Client: The target is the bacterial UPF0102 protein HRbin20_01499: MDRHSTGRRGEHLAEQFLLEQGYRIVTRNFRLGRHGEIDLIAYDGAALVFIEVKYRRTATYGTPEDAITAAKRRQLRRIAEGFLAITALEAREYRFDVIAIEEGADGSIAIRHWRNAFW

The starting design is a 67-residue minibinder: MKLSYDELLALFEKAYPYIIAFLKEEVEEVKEENESDEEVIEESVEDAKEIMEAMVKHWKKLAKRLQ

Structure prediction before any mutation:
């Protein structure tokens, strides 16, 4: 329950942030069955960007697991490859970004954006 | 942006070889994981189902643009 609503909240905030940065949103929550899903897919100019959103509503700092594991990277890459196969979209380059969002109890928002965070 | 019927059909025709190539790679990867024969069959069928479901969802989105 809370995970679903906080996921929607974080994705909305990340989407607004990306739109402000000039990105063009292509797809939200692309799921490839049991492989999982990619939170956002967007163009940054000629680059097609696959985006993982991390959202927390607390002031607690992240844990050591904030880094994306090798297994998670492989999983996300397969989902992205499936997306490209299904849509037949082409781009000059492809990358994965991470957007980390913390919302404080006072409603403050801190956004960190790691471009080309992994592949 | 709106799509003509011919444009939608062209998008379907463009995607098929990529989908087929992706599914072939999924089957080979399942085999390389050294799973039992029964697991290889089941996972391969599930992988095909998953990409078909994602494909249907994508085509439904495109069809809305015909309006």
């Amino acid at each position: 329950m809370d995970r679903h609503s906080t996921g929607r909240r974080g994705e909305h905030l990340a989407e607004q942030f990306l739109l402000e940065q000039g990105y063009r949103i292509v797809t939200r929550n692309f799921r490839l069955g049991r492989h999982g899903e990619i939170d956002l897919i967007a163009y940054d100019g000629a680059a097609l960007v696959f985006i993982e959103v991390k959202y927390r509503r607390t002031a607690t700092y992240g844990t050591p697991e904030d880094a994306i594991t090798a297994a998670k990277r492989r999983q996300l890459r397969r989902i992205a490859e499936g997306f490209l196969a299904i849509t037949a979209l082409e781009a000059r380059e492809y990358r994965f970004d991470v957007i980390a969002i913390e919302e404080g109890a006072d409603g403050s928002i801190a956004i960190r954006h790691w471009r080309n965070a992994f592949w | 942006m709106k799509l003509s019927y011919d444009e939608l059909l062209a998008l379907f025709e463009k995607a098929y070889p990529y989908i087929i190539a992706f599914l072939k790679e999924e089957v080979e990867e399942v085999k390389e994981e050294n799973e039992s024969d029964e697991e290889v069959i089941e996972e391969s069928v599930e992988d095909a189902k998953e990409i078909m479901e994602a494909m249907v969802k994508h085509w439904k989105k495109l069809a809305k643009r015909l309006q």

Where do they meet?

Consultant: Every structure and outcome here is a computed prediction, with nothing measured. The target offers a largely nonpolar patch, formed by strand residues Phe30 and Leu32 and helical Gly82, Ala85 and Ile86, bordered by Arg34 and Arg78. The binder covers it with Tyr18, Ile19 and Phe22 from helix 1 and Ile51, Ala54, Met55 and His58 from helix 2, while its glutamates pair with the arginines. Each trial changes the best design so far, the parent.

Client: Is D47N+M55F an improvement over the starting design?

Consultant: Yes, a predicted improvement, and it becomes the parent. Binder Asp47 has no stable contact, whereas Asn47 grazes target Arg34, and binder Glu43 gains a salt bridge to that arginine. Phe55, like the methionine, rests on target Ile86. A rigid ring may fit there better, but neither swap is tested alone.

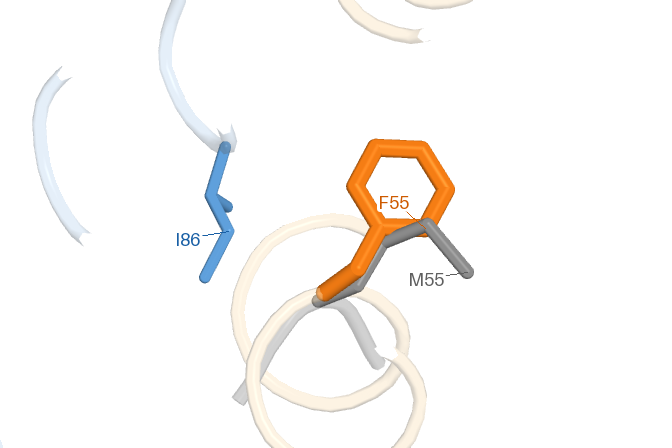
M55F beside target Ile86, with the old side chain gray, the new one orange and target residues blue. In every panel, a dashed line is a polar contact in that particular model; the discussion ignores those that don't recur across predictions.

Client: Would F22L+A54G hurt how the binder sticks?

Consultant: Yes, it's predicted to hurt badly, leaving no reliable bound arrangement. The parent's Phe22 nestles among target Leu32, Arg78, Glu81 and Gly82, and its Ala54 meets target Phe30. Both swaps remove nonpolar surface, and glycine can also loosen a helix.

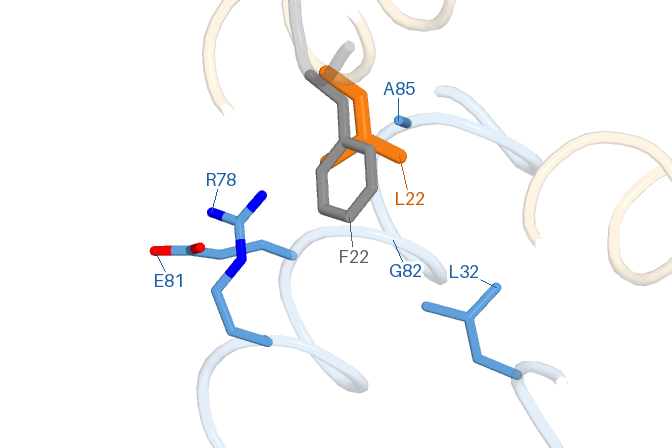
F22L laid onto the parent's pose, with target Leu32, Arg78, Glu81, Gly82 and Ala85.

Client: Does K14L+Y18W+E26Y cost us anything?

Consultant: Yes, predicted binding falls, and the binder's placement becomes uncertain. In the parent, Lys14 touches target Ala88, Tyr18 covers target Ala85 and Ala88 and hydrogen-bonds to Glu90, and binder Glu26 pairs with target Arg78. Losing that charge pair is one possible cause.

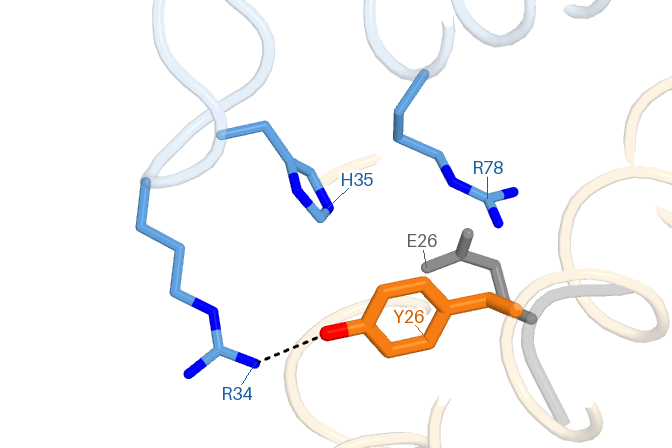
E26Y near target Arg34, His35 and Arg78.

Client: Is I19L+E35P+W59Y an improvement over the parent?

Consultant: Yes, it's predicted to bind better, and all three swaps carry forward. Binder Tyr59 hydrogen-bonds to the backbone of target Ile86, where tryptophan makes no lasting contact. Binder Leu19 only brushes target Ala85 and Ile86, which isoleucine presses against, while Phe22 now reaches that alanine. Pro35, in the binder's loop, stays clear. The new hydrogen bond may contribute, though it isn't isolated.

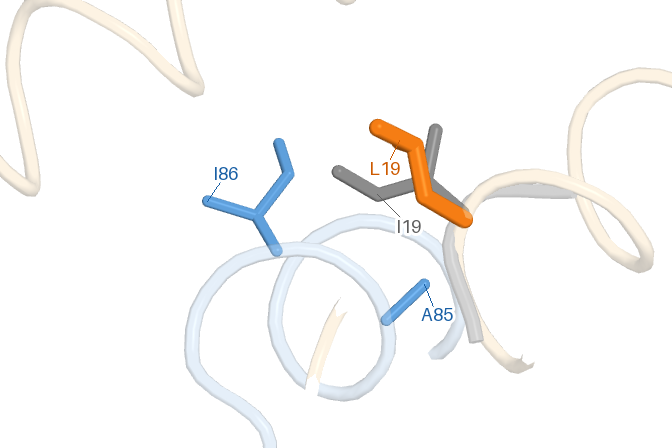
I19L beside target Ala85 and Ile86.

Client: Would L8F+V30A hurt binding?

Consultant: Yes, it's expected to hurt. Neither helix 1 position holds the target before or after, so any effect seems indirect. Binder Leu19 packs more closely, but Lys14 loses a salt bridge to target Glu90, binder Ile51 shifts from target Leu32 to Gly82, and binder His58 leaves target Thr87.

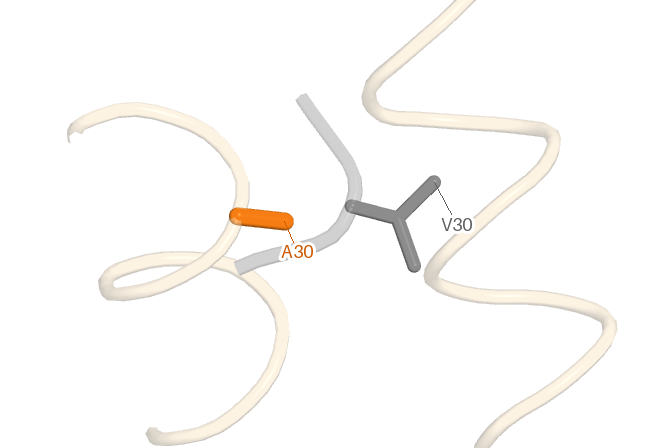
V30A, with no target residue close enough to draw.

Client: Does E43L cost us any binding?

Consultant: No cost; predicted binding holds, and the parent stays. Leucine gives up the helix 2 salt bridge to target Arg34, and binder Lys14 loses its own to target Glu90. These pairs appear dispensable, perhaps because water competes for their charges.

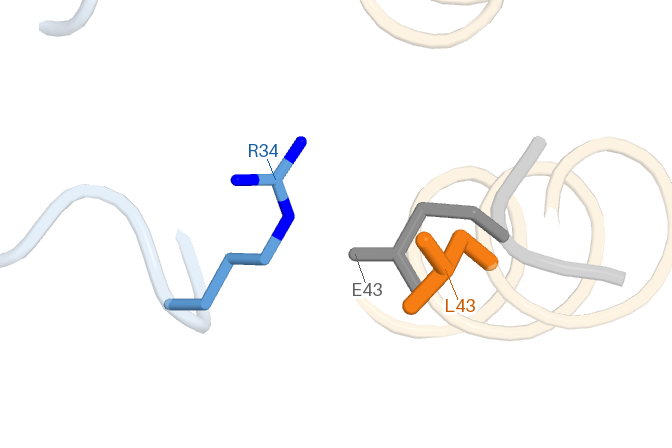
E43L near target Arg34.

Client: Is L11F+E25D+A54G an improvement?

Consultant: No, it's a large predicted step backward, with no dependable pose. The parent's Leu11 grazes target Ala88, its Glu25 pairs with target Arg78, and its Ala54 skims target Arg31, Leu32 and Ile86. Added bulk, a shorter acid or a flexible glycine could each be responsible.

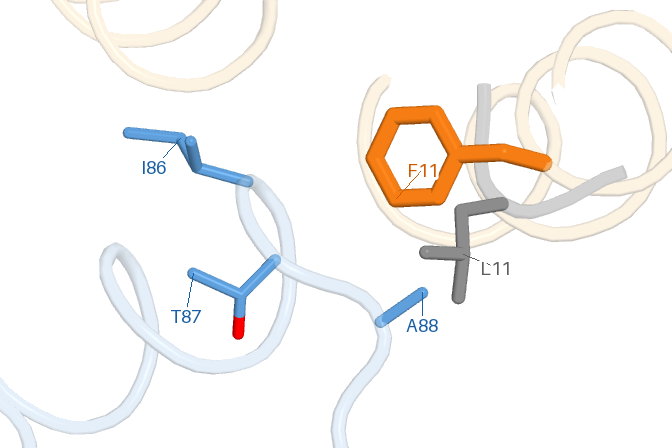
L11F near target Ile86, Thr87 and Ala88.

Client: Would H58L hurt how it sticks?

Consultant: Yes, it's predicted to hurt severely. Binder His58 lies against target Ile86 and Thr87, and with leucine no convincing complex forms. This lone swap suggests that the spot needs the ring's shape or polarity, beyond simple hydrophobicity.

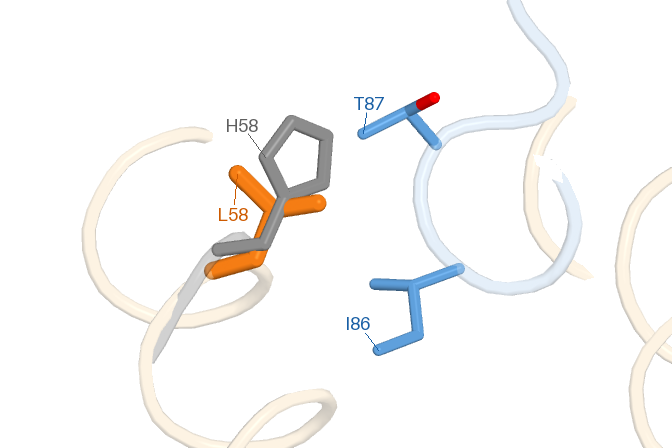
H58L beside target Ile86 and Thr87.

Client: Does Y18A cost us anything?

Consultant: No, it gains predicted binding and becomes the parent. Binder Ala18 still sits on target Ala85, giving up tyrosine's contact with Ala88 and hydrogen bond to Glu90. An unfavorable approach between binder Glu25 and target Glu81 also disappears. A small side chain may let helix 1 settle more comfortably.

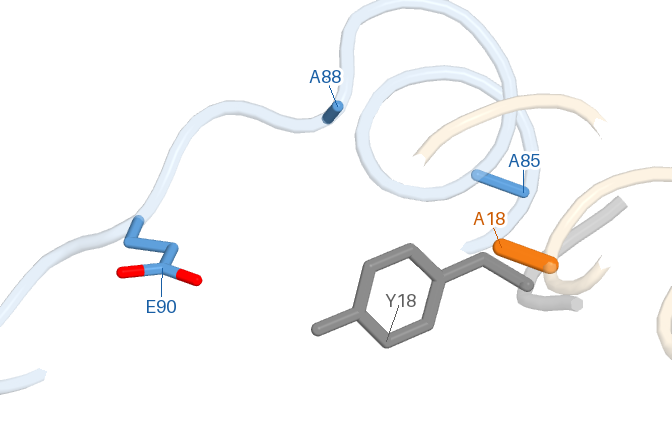
Y18A with target Ala85, Ala88 and Glu90.

Client: Is K14A+E43W better than this parent?

Consultant: No, it's computed to be far worse, with no clear placement. Alanine removes binder Lys14's salt bridge to target Glu90, and tryptophan adds bulk where binder Glu43 grazes target Arg34. That bridge vanishes harmlessly with E43L, so its loss alone seems an incomplete explanation.

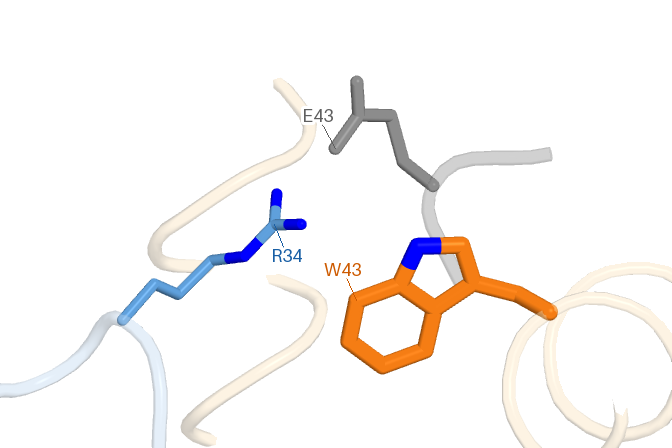
E43W laid onto the parent's pose, near target Arg34.

Client: Would E25D+E29Y+H58Q hurt?

Consultant: Yes, predicted binding drops sharply, and the pose is unresolved. The parent's Glu25 and Glu29 both pair with target Arg78, while its His58 meets target Ile86 and Thr87. Both regions change together, so the blame can't be divided.

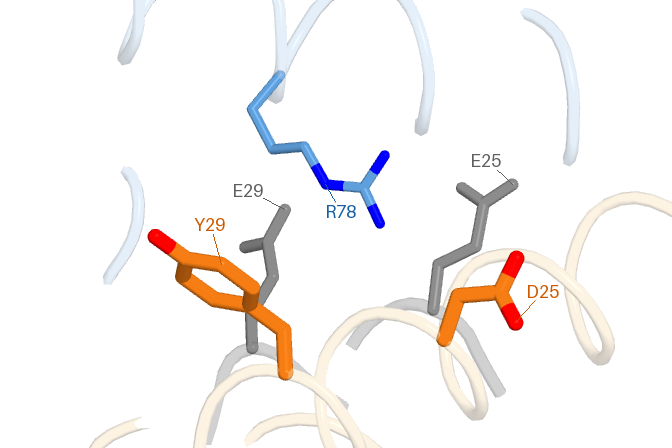
E29Y and E25D laid onto the parent's pose, with target Arg78.

Client: Does A15Y+E43Y cost us binding?

Consultant: Yes, much of the predicted binding is lost, along with any trustworthy pose. Binder Ala15 sits just against target Ala85, Ile86 and Ala88, probably leaving little room for tyrosine. The ring replacing binder Glu43 near target Arg34 may also matter.

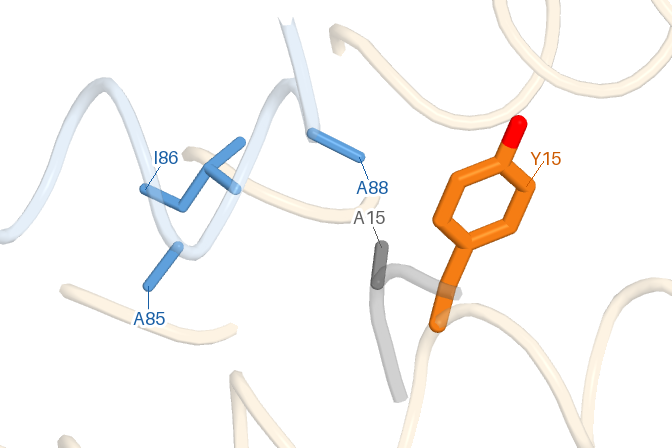
A15Y beside target Ala85, Ile86 and Ala88.

Client: Is K61Y an improvement?

Consultant: No, it's a predicted step backward. Lys61, on binder helix 2, brushes target Thr27, while tyrosine finds no stable partner. So faint a contact doesn't readily explain the decline.

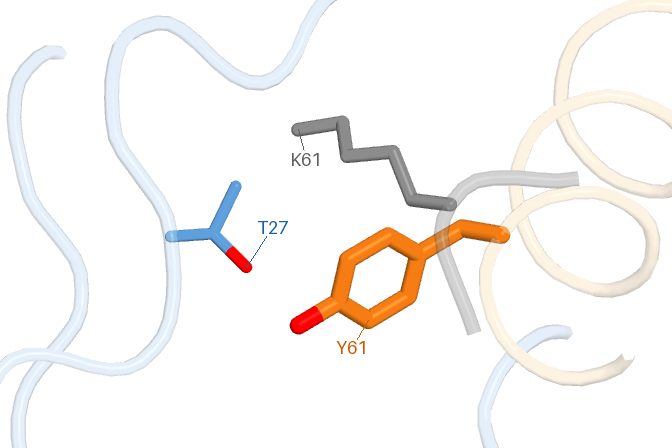
K61Y near target Thr27.

Client: Would F22Y+N47Y hurt binding?

Consultant: Yes, it's predicted to hurt, despite added contacts. Binder Tyr22 keeps most of phenylalanine's neighbors and hydrogen-bonds with target Arg78, but loses Ala85. Binder Tyr47 leans on target Arg34 and His35, which asparagine only skims. Burying a hydroxyl may be costly, and binder Glu25 again approaches target Glu81.

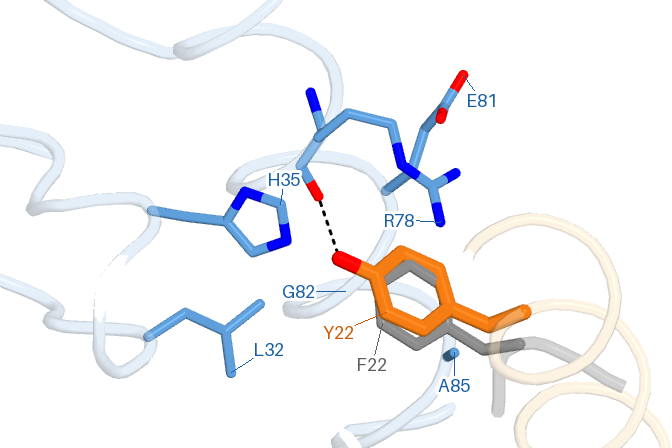
F22Y among target Leu32, His35, Arg78, Glu81, Gly82 and Ala85.

Client: Does A15S cost us anything?

Consultant: No, modelled binding is on par, and the parent stays. Serine keeps alanine's light touch on target Ala85, Ile86 and Ala88, consistent with a space that suits small residues. Binder Asn47 gains a hydrogen bond to target Arg34, perhaps offset by binder Glu25 nearing target Glu81.

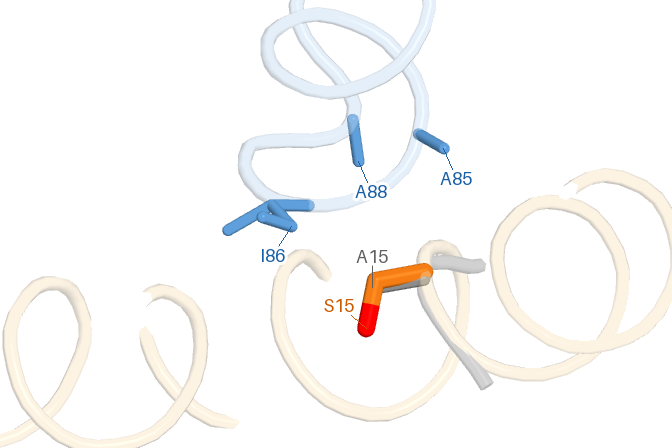
A15S beside target Ala85, Ile86 and Ala88.

Client: Is V30A+A54T an improvement over the parent?

Consultant: Yes, a predicted improvement, and both swaps are kept. Binder Thr54 retains alanine's contact with target Phe30 and also reaches Ile86, while binder position 30 remains off the interface. Binder Glu29 loses its bridge to target Arg78, and binder Glu50 leaves target Gly33. Threonine's branch plausibly fills a gap, though it isn't tested alone.

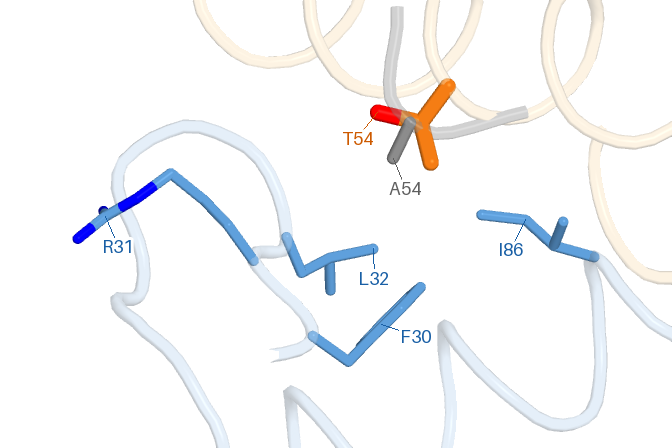
A54T with target Phe30, Arg31, Leu32 and Ile86.

Client: Which design comes out best overall?

Consultant: The one carrying Y18A+I19L+V30A+E35P+D47N+A54T+M55F+W59Y, predicted to bind far better than the start: MKLSYDELLALFEKAYPALIAFLKEEVEEAKEENPSDEEVIEESVENAKEIMETFVKHYKKLAKRLQ

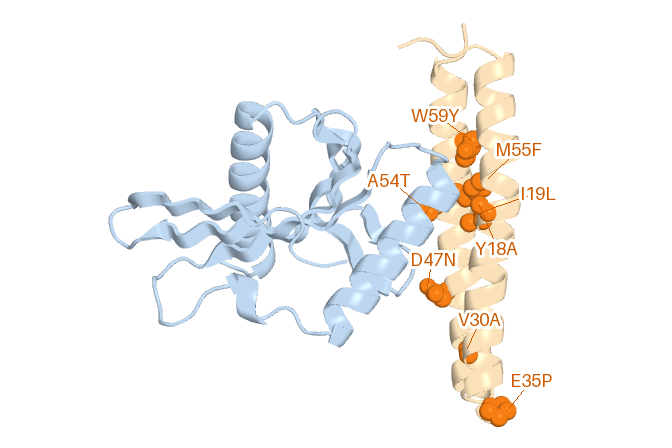
The final complex, target pale blue and binder pale orange, with side chains that differ from the start as orange spheres.

Client: What does this target want from a binder?

Consultant: The predictions favor a snug nonpolar center. Binder Phe22 lies over target Leu32 and Gly82, with binder Ile51 alongside. Binder Thr54, Phe55 and His58 surround target Ile86, whose backbone takes a hydrogen bond from binder Tyr59. Small side chains suit binder positions 15 and 18, facing target Ala85.

At the rim, they favor binder Glu25 and Glu26 against target Arg78, binder Asn47 by target Arg34, and binder Lys14 near target Glu90, though not every salt bridge is needed.

In the binder, they argue against replacing His58 or putting tyrosine at 61. With less certainty, since the swaps come in combinations, they also disfavor replacing Phe22, shortening Glu25, glycine at 54, and large rings at 15 or 43.